# Mutating a minibinder against a family 25 carbohydrate-binding module

The binder covered a mixed surface: a hydrophobic patch of leucine and cysteine on a short helix, a strand carrying a tryptophan, and neighboring loops of asparagine and small residues. This surface belonged to a carbohydrate binding module family 25 domain-containing protein from Clostridia.

Target sequence: MYQLSNQGIRLDPMPDQVGEKCRITYEGLLKQCGADQVYLHCGFGSSWNNVQDLPMYNTANGCTCDVTMAQDGLFNFCFKDSANNWDNNNGSNWSFTIKR

Starting binder sequence: DDDDDNGVVTDAQLDRALQAVQALQQAVKEARAKGGRFSSADIREIRRLAREVERRLRRLERNIRNATKVQRRRLKVLSIQFEGAMEILAANQ

The predicted pose of the binder on its target:
Amino acid sequence: MYQLSNQGIRLDPMPDQVGEKCRITYEGLLKQCGADQVYLHCGFGSSWNNVQDLPMYNTANGCTCDVTMAQDGLFNFCFKDSANNWDNNNGSNWSFTIKR
Amino acid sequence: DDDDDNGVVTDAQLDRALQAVQALQQAVKEARAKGGRFSSADIREIRRLAREVERRLRRLERNIRNATKVQRRRLKVLSIQFEGAMEILAANQ
Repeated sequence: MYQLSNQGIRLDPMPDQVGEKCRITYEGLLKQCGADQVYLHCGFGSSWNNVQDLPMYNTANGCTCDVTMAQDGLFNFCFKDSANNWDNNNGSNWSFTIKR
Repeated sequence: DDDDDNGVVTDAQLDRALQAVQALQQAVKEARAKGGRFSSADIREIRRLAREVERRLRRLERNIRNATKVQRRRLKVLSIQFEGAMEILAANQ
């Protein structure tokens, strides 16, 4: 499990290799402000290829979804809710390098 | 007539405030990428963008009593993000 605890994010396991499924759990800014539906906004590469908005579901550990590391290179993500609010890490987003 | 000061907070106003916050966040990110304390030019640009955010948030706040619950949450998120950007500026001037 990899934790960005000051941001309310957990990744299990840390994204590392193509084919891995990562569970992302979120209890950050959007949930703290009362969002009822959060989406993982994610894509690959510096240009955010294959952008998806994956619905996250509520659990005891916040809201969560599973995402598969479909390609190597950068995996980028941030969070949005149904009301066009974003948690984008103060503009930097989050990125992990995915190896073949 | 000035009755529109009791007017509805609109999603378009919130979208423009979001755009302003994102522009501020980008300027702070670019300044941080240079390392060290922010240059005088970067500080001036960040403060210019911050004034635009503040102007837009203040207008929304004047009408908050007429906003929906969802719109109030949007304003709260934007305000926290604005404060976050300003904290980064303060730490690096």

The 93-residue binder met the target through helices 1 and 3. Each round mutated the parent sequence, meaning the best design up to that point. All structures and all shifts in binding came from computation, with no measurement behind them.

## Round 1: R74H

R74H, in binder helix 3, sent computed binding sharply down. The arginine had hydrogen-bonded to the backbone of target A83 and rested against A83 and N85. Histidine is shorter and probably could not reach that backbone, although the mutant could not be placed reliably on the target. R74 was kept.

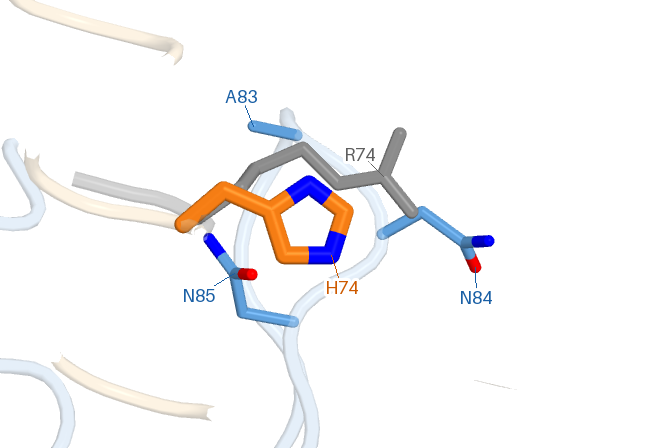
R74H beside target A83, N84 and N85, with the old side chain in gray, the new one in orange and target residues in blue. Here and below, any dashes link polar atoms that lie close in one sampled model; a bond that most other predictions lack is treated as absent in the text.

## Round 2: Q25V

The predicted effect of Q25V, in helix 1, was strongly negative. Glutamine had formed a hydrogen bond with target N88 while lying against N90 and G91. No dependable complex emerged for the mutant, but valine's short, nonpolar side chain cannot make that bond, a likely part of the loss. The mutation was dropped.

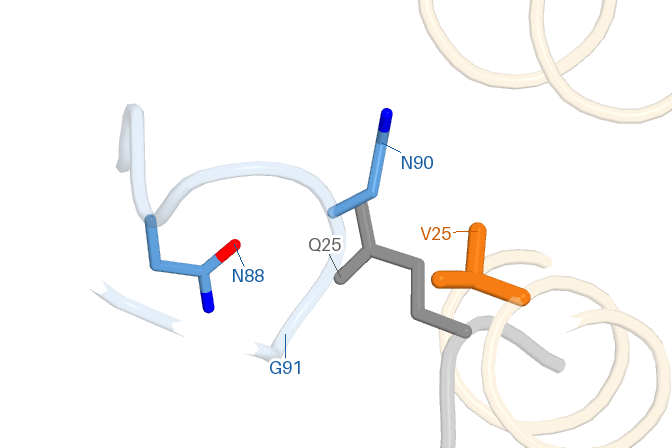
Q25V with target N88, N90 and G91.

## Round 3: Q81N

With Q81N, in helix 3, computed binding went up by a large margin. Asparagine kept the hydrogen bond to the backbone of target W86 but gave up glutamine's contact with L29. An amide one carbon shorter may have made the same bond with less strain or less flexibility to lose. This mutant became the parent sequence.

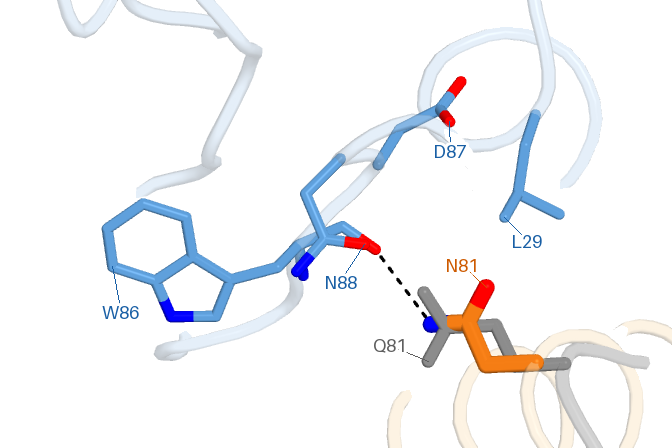
Q81N near target L29, W86, D87 and N88.

## Round 4: R32Q

R32Q, in helix 1, had a large negative predicted effect and was discarded. Neither residue held a lasting contact with the target. The mutation removed a positive charge, but the contacts did not explain the result.

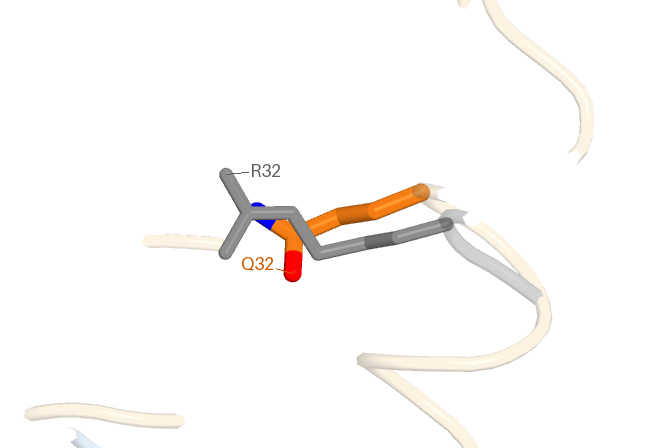
R32Q, with no target residue near enough to draw.

## Round 5: V77L and I88T

Computed binding went down steeply when V77L and I88T were combined in helix 3. V77 had nestled among target L29, L30, C33 and N85, and I88 had leaned on N90. Leucine may have crowded the hydrophobic patch, or the smaller, polar threonine may have covered N90 less well. The mutant's placement was uncertain and neither mutation was tested alone. Both were dropped.

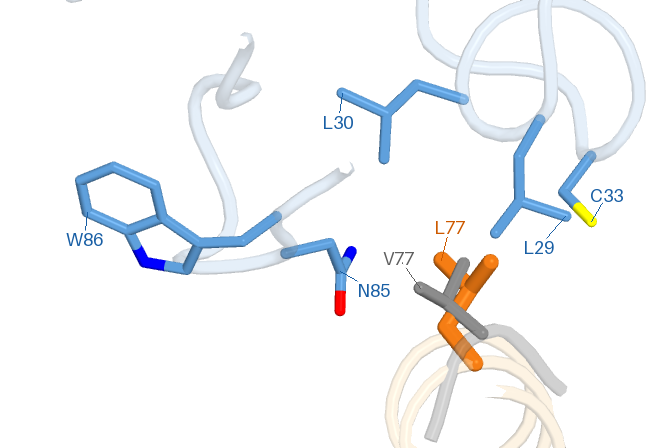
V77L among target L29, L30, C33, N85 and W86.

## Round 6: S40R

S40R left computed binding essentially unchanged. This helix 2 position made no sustained target contact as serine or as arginine, which may be why the added bulk and charge were tolerated. The parent sequence stayed as it was.

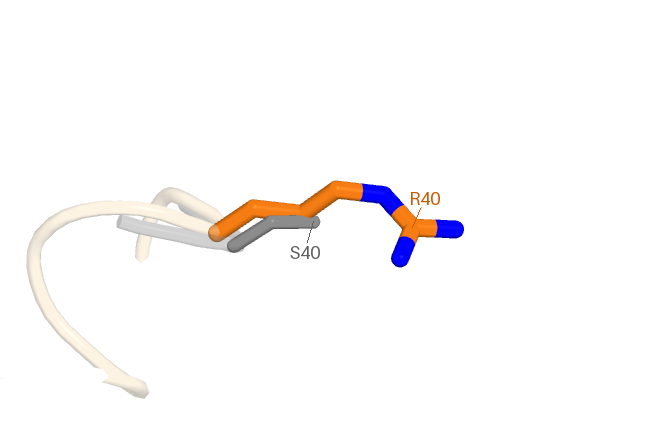
S40R, too far from the target for any of its residues to appear.

## Round 7: G84Y

For G84Y, in helix 3, the predicted effect was strongly negative. Glycine had only grazed target N90. Tyrosine pressed against it, but binder Q25 lost its contact with target G91. The bulky ring may have disturbed the fit of helix 1 against this loop, costing more than its own contact added. G84 was retained.

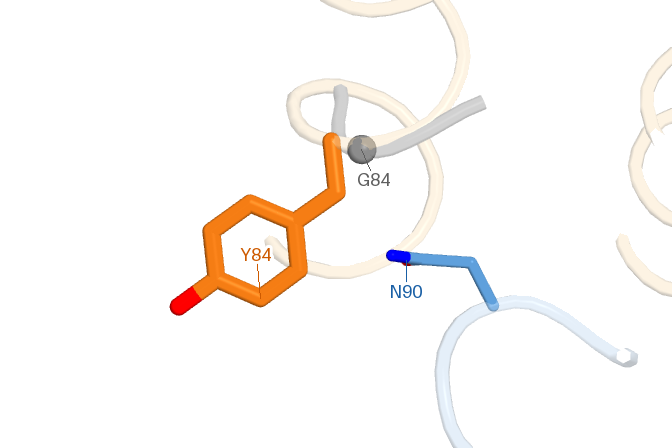
G84Y next to target N90.

## Round 8: A85L

Computed binding went up with A85L, in helix 3. Alanine had scarcely reached target N90, whereas leucine settled against it. Even a polar residue offers surface to pack against, and the longer side chain probably filled a gap there. L85 joined N81 in the parent sequence.

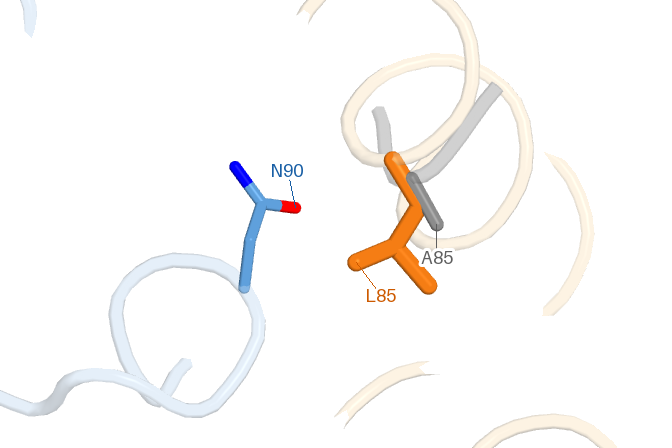
A85L next to target N90.

## Round 9: D3E and L85A

Together, D3E and L85A had a negative predicted effect, and neither was kept. Binder position 3, in a loop, had no stable target contact before or after. Restoring alanine at position 85 reduced the packing against target N90 to a glancing touch. Because this reversed round 8, L85A was the likelier cause.

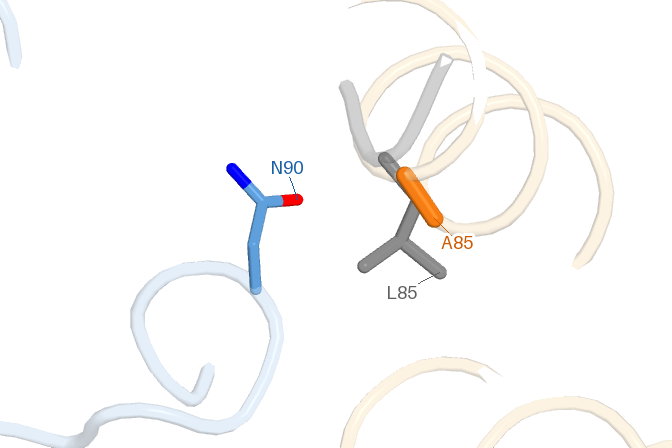
L85A beside target N90.

## Round 10: D15L

D15L, in helix 1, brought computed binding far down. Aspartate had merely brushed target N84, and the mutant had no well-defined bound position. So slight a contact did not explain so large a loss, though leucine may have been poorly suited to a polar edge of the interface. D15 stayed.

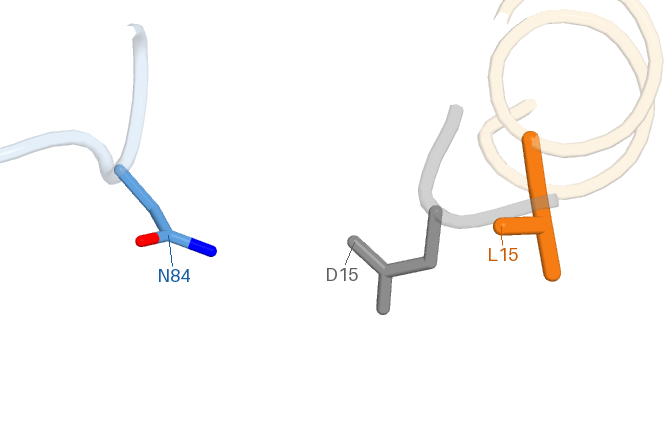
D15L near target N84.

## Round 11: R73W

The predicted effect of R73W, in helix 3, was negative. Arginine had lain against target C33 and G34, hydrogen-bonding to the G34 backbone. Tryptophan bonded to the C33 backbone instead and extended the packing to A35, D81 and A83. Wider contact did not help, perhaps because a flexible, charged side chain suited this loop better than a rigid ring. The parent sequence kept R73.

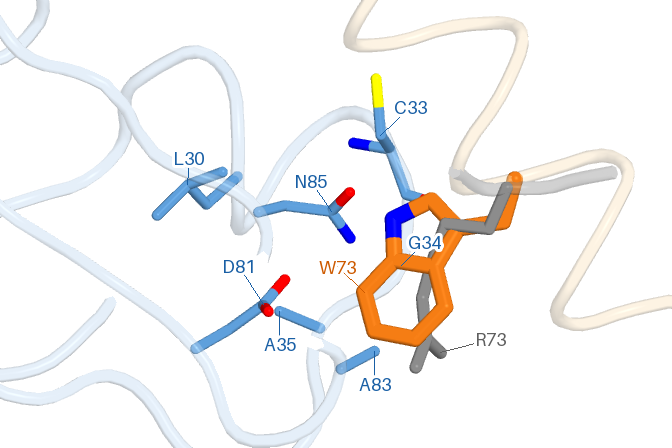
R73W with target residues including C33, G34, A35, D81 and A83.

## Round 12: N81G and L85H

Pairing N81G with L85H in helix 3 drove computed binding down heavily. N81 had bonded to the backbone of target W86, and L85 had covered N90. Glycine has no side chain for that bond and tends to loosen helices, while histidine is more polar than leucine. Either could have contributed, and no reliable complex was available to inspect. The pair was rejected.

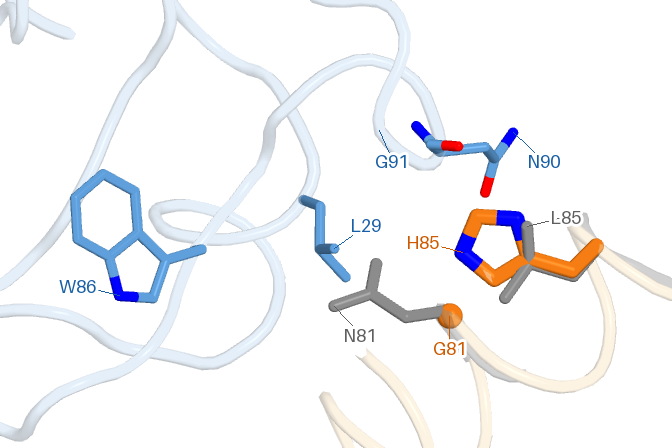
N81G and L85H laid onto the earlier design's pose, with target L29, W86, N90 and G91.

## Round 13: Q25T

Computed binding went down with Q25T. Threonine lost the hydrogen bond to target N88 and only skimmed N90 and G91, suggesting that polarity without glutamine's reach was insufficient. A new backbone hydrogen bond between binder N81 and target N90 did not make up the difference, so Q25 remained.

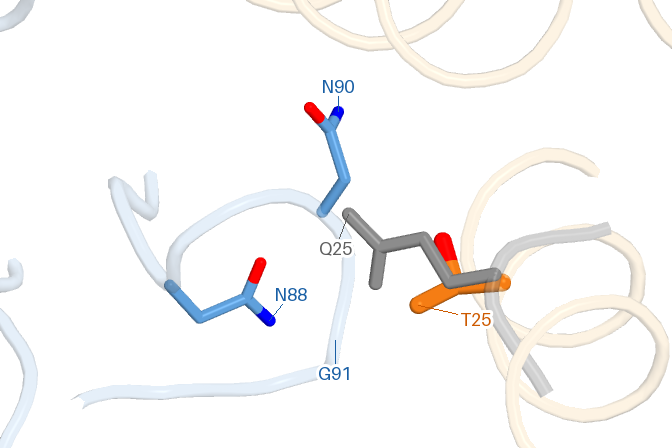
Q25T with target N88, N90 and G91.

## Round 14: Q25S and G84Y

Q25S with G84Y gave a strongly negative predicted effect. The mutant's position on the target was unresolved, but serine was probably too short to replace glutamine against target N88, N90 and G91. Tyrosine at binder position 84, beside the same loop, had already been unfavorable alone, so serine's share could not be determined. Neither was carried forward.

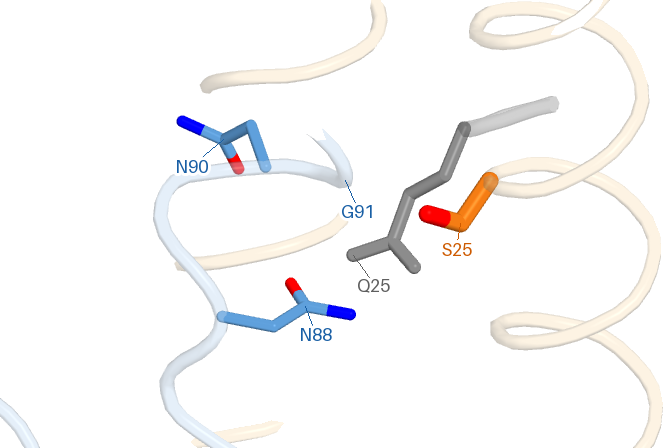
Q25S beside target N88, N90 and G91.

## Round 15: Q25N

After Q25N, computed binding went down sharply, and the mutation was set aside. The model could not settle on a bound arrangement. Asparagine retained the amide but presumably held it too far from target N88. The same shortening had been favorable at binder position 81, which suggested that the best length depended on the distance to each partner.

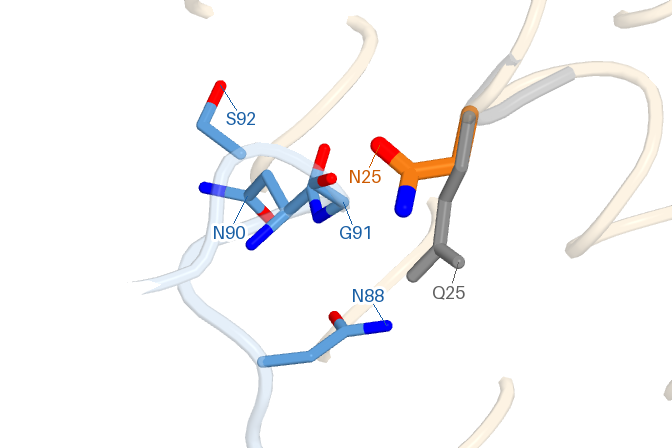
Q25N laid onto the earlier design's pose, with target N88, N90, G91 and S92.

## Round 16: Q22F and E52D

The predicted effect of Q22F, in helix 1, with E52D, in helix 2, was positive. Q22 had made no persistent contact, whereas phenylalanine packed against target W86. Binder L18 also regained its contact with W86, while R73 lost its hydrogen bond to the backbone of target G34. Position 52 did not engage the target in either form. Hydrophobic packing around the tryptophan was the more plausible source of the gain, but the mutations were never separated. Both were kept.

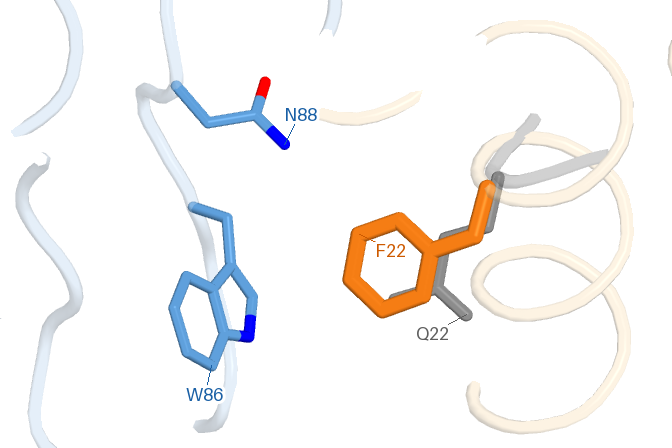
Q22F with target W86 and N88.

## The resulting design

The best design carried Q22F, E52D, Q81N and A85L, and its computed binding was far above that of the start.

Final binder sequence: DDDDDNGVVTDAQLDRALQAVFALQQAVKEARAKGGRFSSADIREIRRLARDVERRLRRLERNIRNATKVQRRRLKVLSINFEGLMEILAANQ

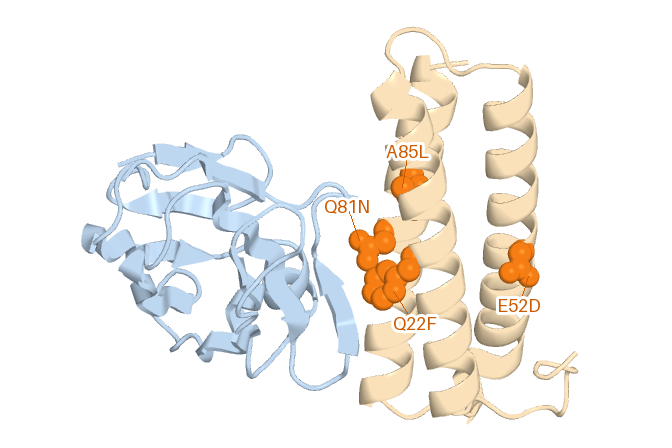
The whole final complex, with the target in pale blue, the binder in pale orange and side chains that differ from the start as orange spheres.

## What the target wanted from a binder

The predictions favored hydrophobic packing combined with hydrogen bonds of the appropriate reach. On helix 1, this meant L18 and F22 against target W86, and glutamine at position 25 reaching target N88. On helix 3, it meant the shorter asparagine at position 81 for the target W86 backbone, V77 and I80 on the patch around target L29, and L85 and I88 over target N90. Binder R73 and R74 supplied long side chains that bonded to the target backbone at C33 and A83, with binder K76 lying against C33.

The predictions disfavored shorter side chains at binder position 25, tryptophan at 73, histidine at 74, tyrosine at 84 and alanine at 85, along with the pairs V77L with I88T and N81G with L85H. They also favored keeping D15 and R32, so having little or no target contact did not make a position safe to mutate.